# Side-chain swaps in a nanobody against YabP

YabP is a sporulation protein, here from Clostridia. The site considered spans several of its beta strands, nearby loops and a helical stretch near its C-terminus.

Target sequence: MENTRGTNRAEVQNITIENREKVHVTGVQNVVSFDNEAVVLETALGLLTIKGQELHINKLNLDDGQLAVDGEVLSLTYSDRSGIIGKSGSFFSRMFK

Starting nanobody (VHH, 118 residues): EVQLVESGGGLVQPGRSLTLSCAASGFTGYILAYGWYRQAPGKQRELVAAIVAGYIYYADSVKGRFTISRDNAKNSIYLQMNSLRPEDTALYYCPAKELSSGGQTVYWGQGTQVTVSS

In silico complex, binder last:
Amino acid sequence: MENTRGTNRAEVQNITIENREKVHVTGVQNVVSFDNEAVVLETALGLLTIKGQELHINKLNLDDGQLAVDGEVLSLTYSDRSGIIGKSGSFFSRMFK
Amino acid sequence: EVQLVESGGGLVQPGRSLTLSCAASGFTGYILAYGWYRQAPGKQRELVAAIVAGYIYYADSVKGRFTISRDNAKNSIYLQMNSLRPEDTALYYCPAKELSSGGQTVYWGQGTQVTVSS
């Protein structure tokens, strides 16, 4: 059984979706990517992908594991982390633009 | 005020090693990504290594010789450079990407010079 370690990485995760226009997510460990059509989050429960239109950060506090995104929400999907391992050099270089 | 301070550069002979450090301070948001770029005289700046949400990238020219690492407690990243070659001569920068409620911002430091020559 996982023991609590000050900053619990296996935090309870909640997702609230308001009118398909705002998503609030807890238990977020990292943001892997963020653009107008997709947000990919690393969580203790796996990768969470939020797809939508005109997505923007409303609130971000990754120390508390909190993320709020505004926009038109289309889908939310969990997946295993293995899908990120093969990212190309262009993916990484675009992070610093 | 956000600061990124690179250090650890110097003049070394081919085949030797250096460790670069990048100390980050003044960030109020979350640092999603760290990188190491280098720019040789007359060349465009190129990405050498990066950490994005724990995923690591290396340019082909440095794979197996350079290692990027992160120390969250010291808010720092490092670049271990082994088996240095003259073509590694460049000014090395450590950009970082901050995510906050105001959006996404990339910061750059002043750089640290690495010169590899006989």

All structures and binding effects described here are computed estimates, untested by experiment. Residues are numbered sequentially along each chain, with no antibody numbering scheme. Each variant makes one swap in the binder and is compared with the current lead, the best design up to that point.

## P95A

Could P95A weaken the interaction with the target? Yes, it is predicted to weaken it.

Binder P95, at the base of CDR3, rests against F96 in the target's helix. With alanine there, the complex cannot be modeled reliably. Proline's ring offers more nonpolar surface than a methyl group, so the swap may leave the target's phenylalanine less well covered. The starting design remains the current lead.

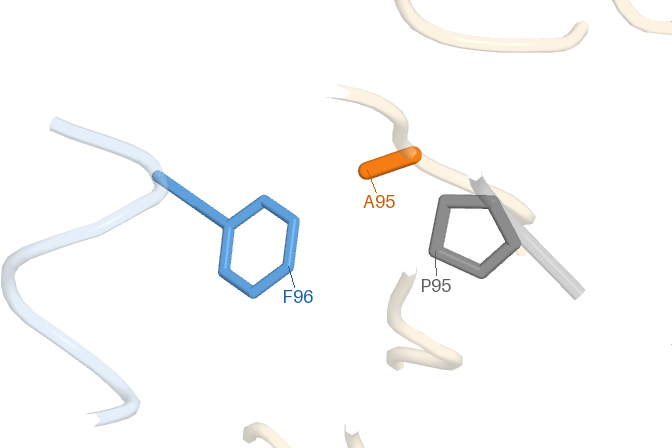
P95A beside target F96, with the old side chain in gray, the new one in orange and the target in blue. Throughout, dashed lines are the polar contacts of just the one model drawn; the discussion ignores those that don't recur across predictions.

## S100E

Would S100E make the binder better? Probably not; predicted binding looks about the same.

Binder S100 in CDR3 only grazes target I57, and glutamate does likewise. The added length and negative charge find no new partner, which suggests that this side chain lies at the margin of the interface. The swap is not kept.

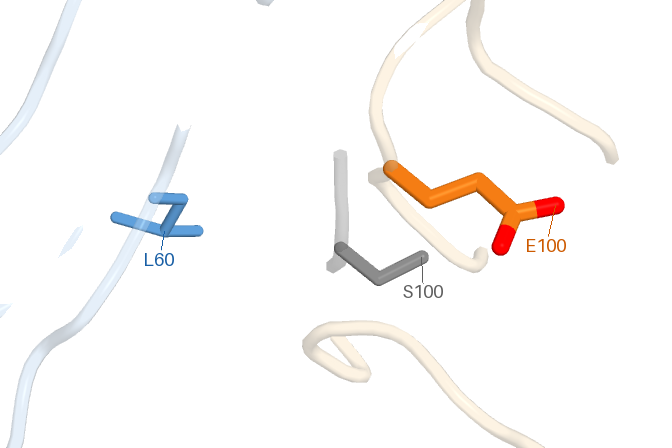
S100E shown with target L60.

## Y30V

In which direction, if any, does binding move with Y30V? Downward: it is expected to deteriorate.

Binder Y30 in CDR1 hydrogen-bonds to target N30 and lies against target L62. The valine variant has no dependable placement. Valine is hydrophobic but short, and it probably cannot span the distance that the tyrosine ring covers. Tyrosine stays.

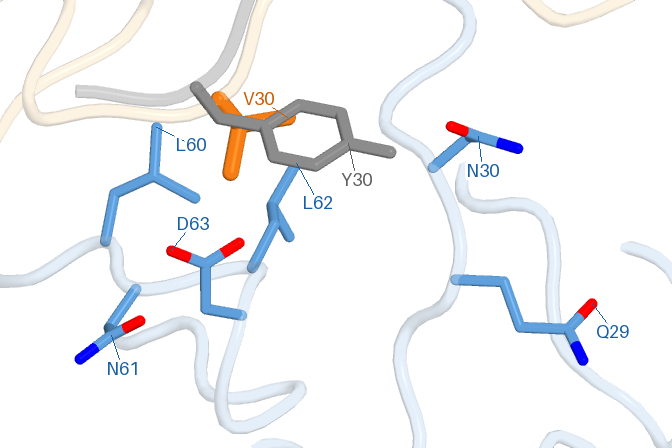
Y30V laid onto the earlier design's pose, near target N30, L60 and L62.

## G35V

Could G35V loosen the binder's hold on YabP? Yes, the modeled interaction is weaker.

Binder G35, at the end of CDR1, makes only glancing contact with target F96, and how the valine variant would sit is uncertain. A plausible reading is that glycine leaves room for the target's ring, while a branched side chain crowds it. The current lead keeps glycine.

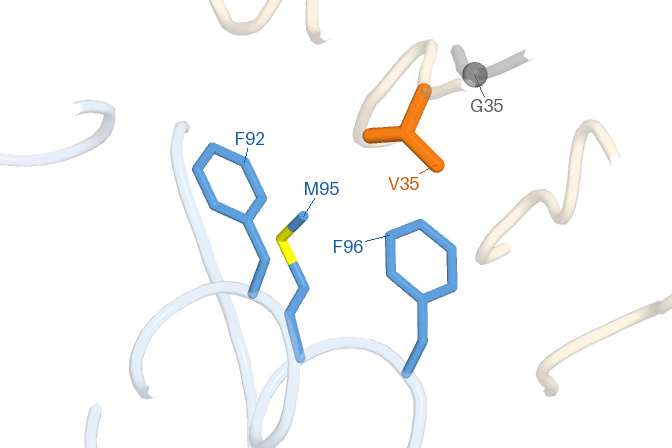
G35V with target F92, M95 and F96.

## Y57M

Would Y57M improve the binder? Probably not; it looks worse in the prediction.

Binder Y57 in CDR2 lies against G89 and F92 of the target's helix. Methionine yields no trustworthy arrangement of the complex. A glycine leaves helix backbone exposed for a flat ring to cover, and a flexible chain may be a poor substitute even though it is hydrophobic. The swap is dropped.

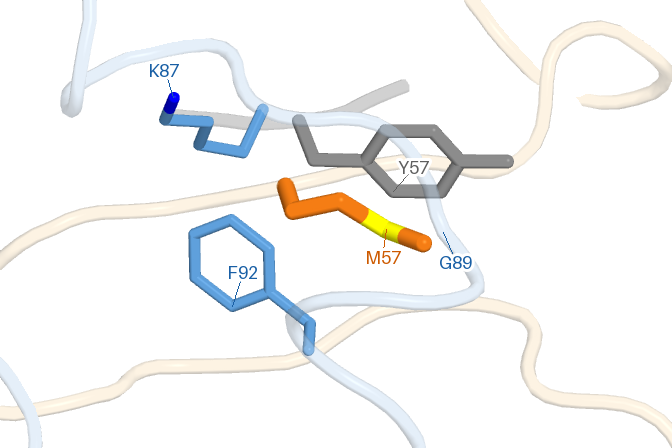
Y57M with target K87, G89 and F92.

## Y30R

Which way, if at all, does Y30R shift binding? Downward: computed binding declines.

The swap removes the tyrosine that meets target N30 and L62, and the new contacts cannot be assigned with confidence. Arginine has reach and can donate hydrogen bonds, so those properties alone seem insufficient. Its charge may also sit poorly beside the target's leucine. The current lead is unchanged.

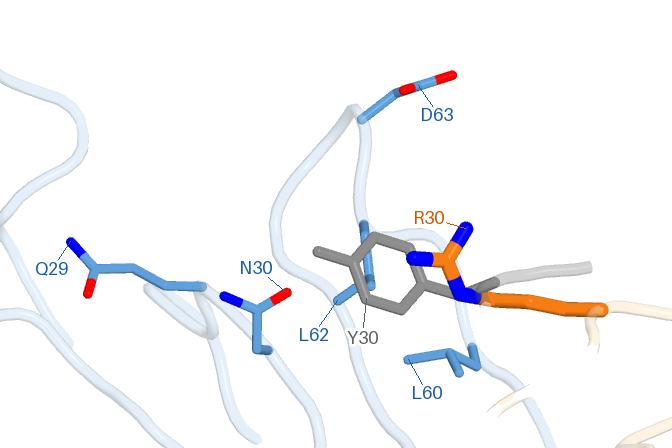
Y30R with target N30, L60, L62 and D63.

## Y57Q

Could Y57Q weaken the interaction? Yes, that is the expected effect.

Glutamine puts a polar amide where the binder's ring meets target G89 and F92, and no clear binding geometry emerges. Since a nonpolar and a polar flexible side chain both fall short here, the broad aromatic face is probably what matters. Y57 is retained.

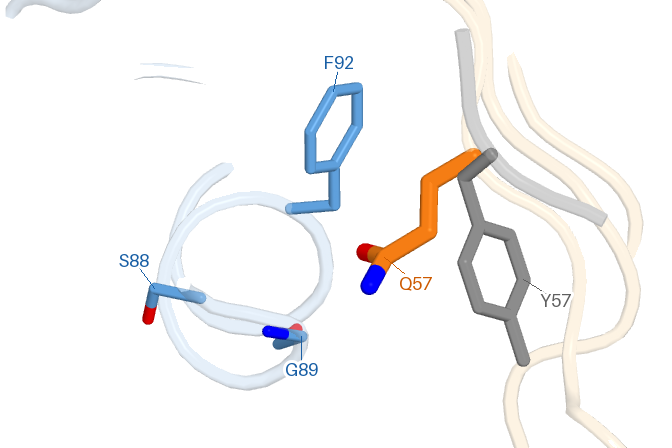
Y57Q with target S88, G89 and F92.

## Y30W

Would Y30W make a better binder? Probably not; it is predicted to do about as well.

Tryptophan gives up the hydrogen bond to target N30 but touches that residue along with V31, L60 and L62. Set beside valine and arginine, it suggests that a large aromatic ring is the main requirement, with wider contact perhaps offsetting the lost bond. The current lead keeps tyrosine.

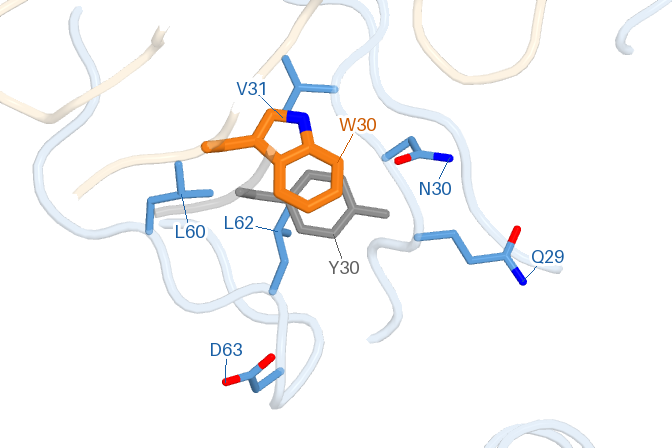
Y30W with target N30, V31, L60 and L62.

## L32W

For the L32W variant, what is the direction of any change in binding? Downward, according to the prediction.

Binder L32 in CDR1 fits against target V31 and V32 on a strand and M95 on the helix. The tryptophan variant cannot be placed with any certainty. Its rigid double ring may be too bulky for the space where strand and helix meet, so leucine stays.

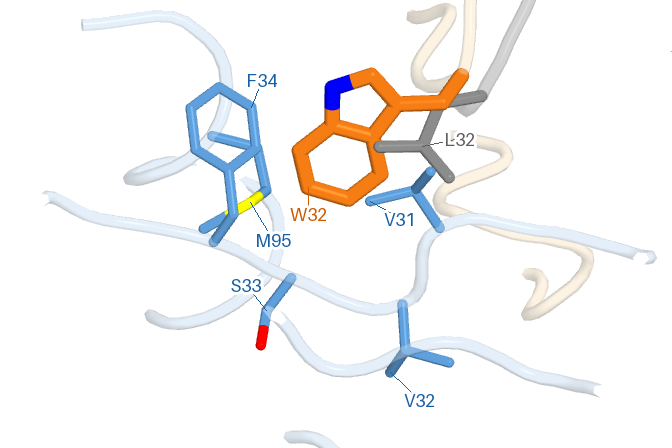
L32W with target V31, V32, F34 and M95.

## Q104L

Could Q104L weaken the interaction with YabP? Unlikely; modeled binding stays similar.

Binder Q104 in CDR3 leans on target F34 and hydrogen-bonds to its backbone. Leucine keeps the contact but cannot form the bond, and binder Y30 also loses its bond to target N30. Nonpolar contact with the phenylalanine may compensate, or those bonds may contribute little in this design. The swap is not carried forward.

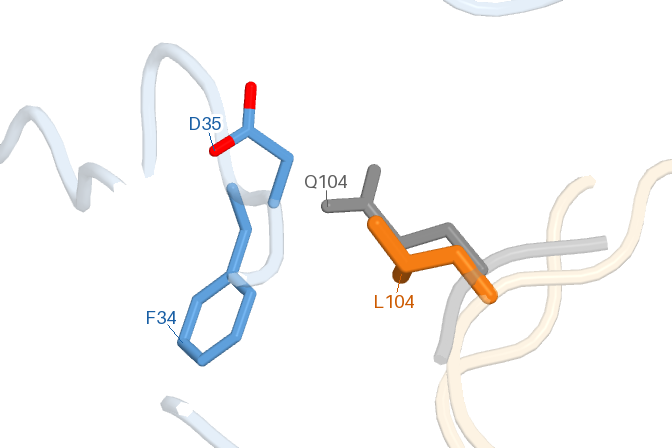
Q104L near target F34 and D35, with the old binder laid onto the new pose.

## A53G

Would A53G make the binder better? Probably, yes; predicted binding improves.

Binder A53 in CDR2 touches target V32, whereas glycine forms a hydrogen bond from its backbone to target N30. Elsewhere, binder Y55 gains contact with target E42, and binder Q104 gains a hydrogen bond to the backbone of target L55. Removing the methyl group may let the loop settle closer or adopt a shape that alanine disfavors. This variant becomes the current lead.

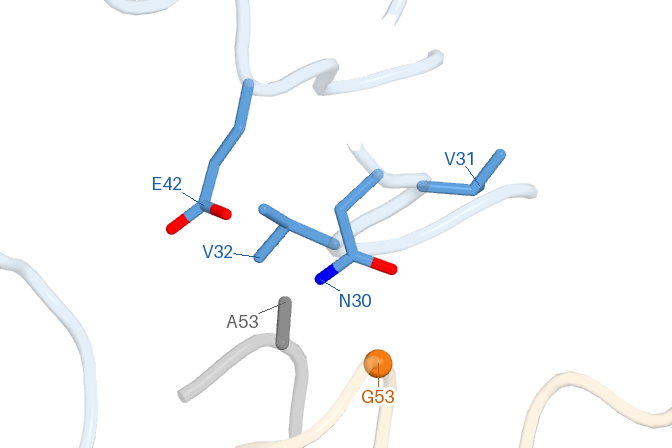
A53G with target N30, V31, V32 and E42.

## Y55D

In which direction, if any, does Y55D move binding? Downward, and by a large predicted margin.

In the current lead, binder Y55 in CDR2 contacts target V32, E42, I85 and F92, and hydrogen-bonds to E42. Aspartate leaves the complex without a reliable model. It is probably too short and polar to cover the hydrophobic residues, and it would bring a negative charge near the target's glutamate. Tyrosine is kept.

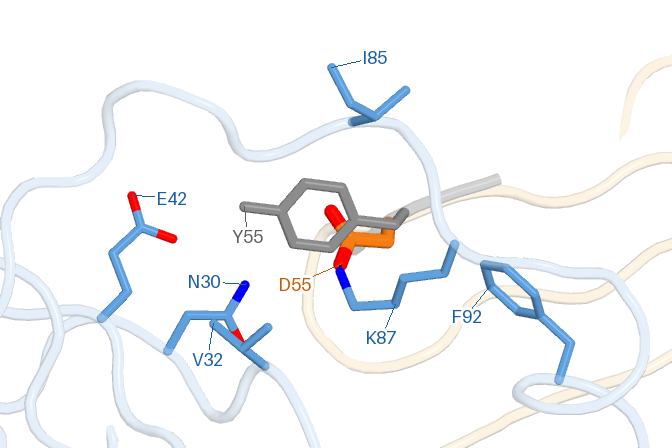
Y55D with target V32, E42, I85 and F92.

## S101G

Could S101G weaken the interaction? Yes, it is expected to weaken it greatly.

Binder S101 in CDR3 only brushes target I57 and N58, and the glycine variant's position on the target is unresolved. Such light contacts do not explain so large a loss. Extra flexibility in the loop is one possible cause. The swap is dropped.

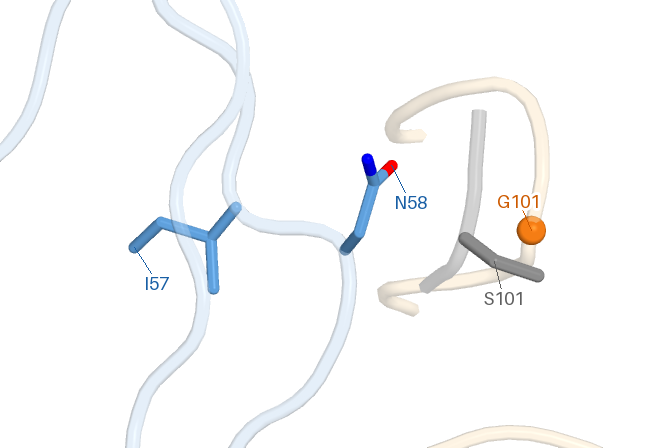
S101G with target I57 and N58.

## Q104M

Would Q104M improve on the current lead? Probably not; the modeled variant looks worse.

Binder Q104 now touches target F34 and bonds to the backbone of target L55. Methionine instead meets target V31, V32 and S33, and the binder shifts. Binder A33 and L47 gain contact with target M95 and F96, respectively, but binder L32 leaves target S33 and F34, and binder G53 loses its bond to target N30.

Glutamine may help hold the arrangement that comes with G53. The neutral leucine swap belongs to a design with A53, so the two results are not directly comparable. Glutamine stays.

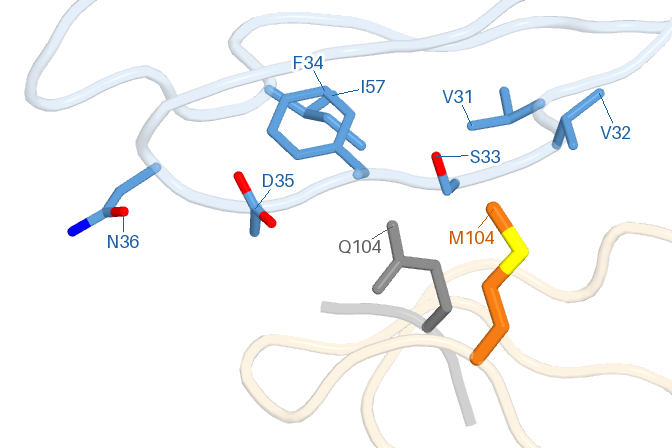
Q104M with target V31, V32, S33 and F34.

## S101R

Which way, if at all, does binding change with S101R? Upward: it is predicted to improve.

Where the binder's serine skims target I57 and N58, arginine lies against N58 and hydrogen-bonds to its backbone. Binder Q104 also gains contact with target D35. The benefit plausibly comes from reach and hydrogen bonding, which glycine has no side chain to supply. This variant, carrying A53G and S101R, becomes the current lead.

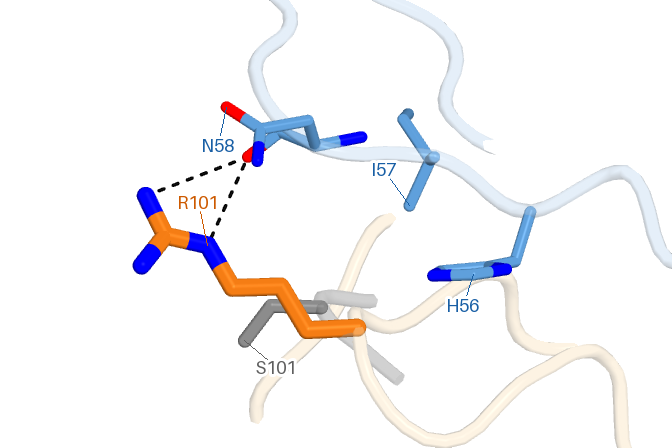
S101R with target H56, I57 and N58.

## Y34V

Could Y34V weaken the interaction with the target? Unlikely; it is expected to strengthen it.

Binder position 34 in CDR1 has only marginal contact with target F96, whether it holds tyrosine or valine. Binder Y55 picks up target I85, a contact also seen in an earlier lead. The local contacts do not explain the gain, though valine's preference for beta structure might help support the binding face. The swap joins A53G and S101R in the current lead.

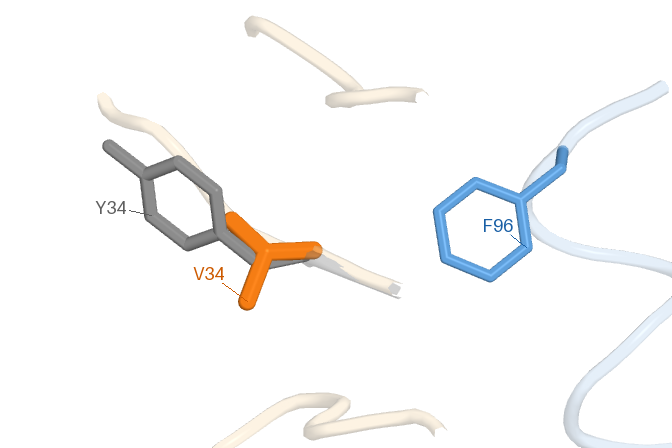
Y34V with target F96.

## Y30T

Would Y30T make the binder better? Probably not; it looks far worse in the prediction.

In the current lead, binder Y30 rests against target L60 and L62, without its earlier bond to N30. The threonine variant gives no convincing bound structure. Threonine keeps a hydroxyl but lacks the ring, again suggesting that aromatic surface is what suits these leucines. The swap is not kept.

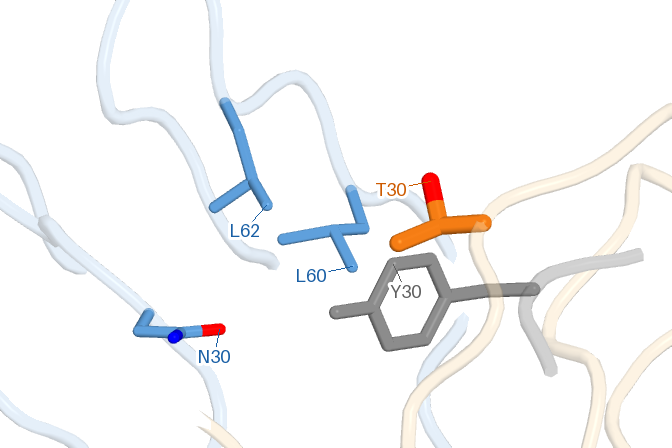
Y30T with target N30, L60 and L62.

## A53G, S101R and Y34V together

The best design overall carries these three swaps. It is predicted to bind far better than the start, although its modeled interface is only moderately certain.

Final sequence: EVQLVESGGGLVQPGRSLTLSCAASGFTGYILAVGWYRQAPGKQRELVAAIVGGYIYYADSVKGRFTISRDNAKNSIYLQMNSLRPEDTALYYCPAKELSRGGQTVYWGQGTQVTVSS

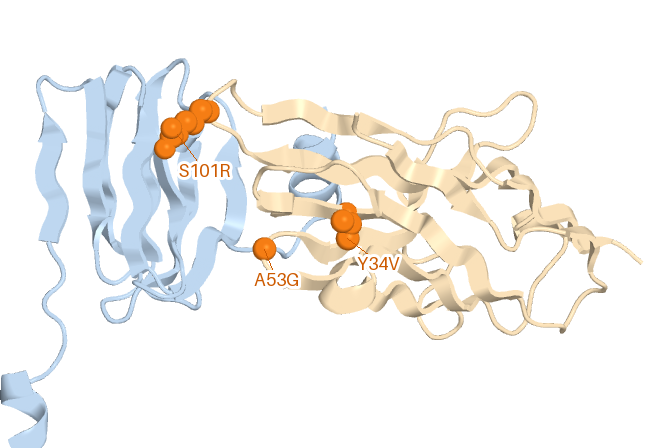
The whole final complex, with the target in pale blue, the binder in pale orange and the side chains that differ from the start as orange spheres.

## What YabP wants from a binder

The predictions favor a hydrophobic cradle for the target's helix, especially F92 and F96. Binder A33, Y37, L47, A50, V52, Y57, P95 and V106 form it, though only Y57 and P95 among these are probed by swaps. Both do better than their replacements, as does nearby G35, which probably leaves needed room.

Aromatic side chains are favored at three binder positions: tyrosine or tryptophan at 30 against the target's leucines, tyrosine at 55 beside target E42 and its hydrophobic neighbors, and tyrosine at 57 over target G89 and F92. At binder position 32, leucine is preferred to the bulkier tryptophan.

Around this core, the favored design makes hydrogen bonds that involve backbone atoms. Binder G53 uses its own backbone to reach target N30, while binder K97, R101 and Q104 reach the target's backbone at F34, N58 and L55, respectively. Valine is preferred to tyrosine at binder position 34, for reasons that remain unclear.

The predictions argue against replacing the aromatic rings at binder positions 30, 55 and 57 with short or flexible side chains, particularly an acid near target E42. They also disfavor added bulk at binder positions 32 and 35, alanine at 95, glycine at 101 and methionine at 104.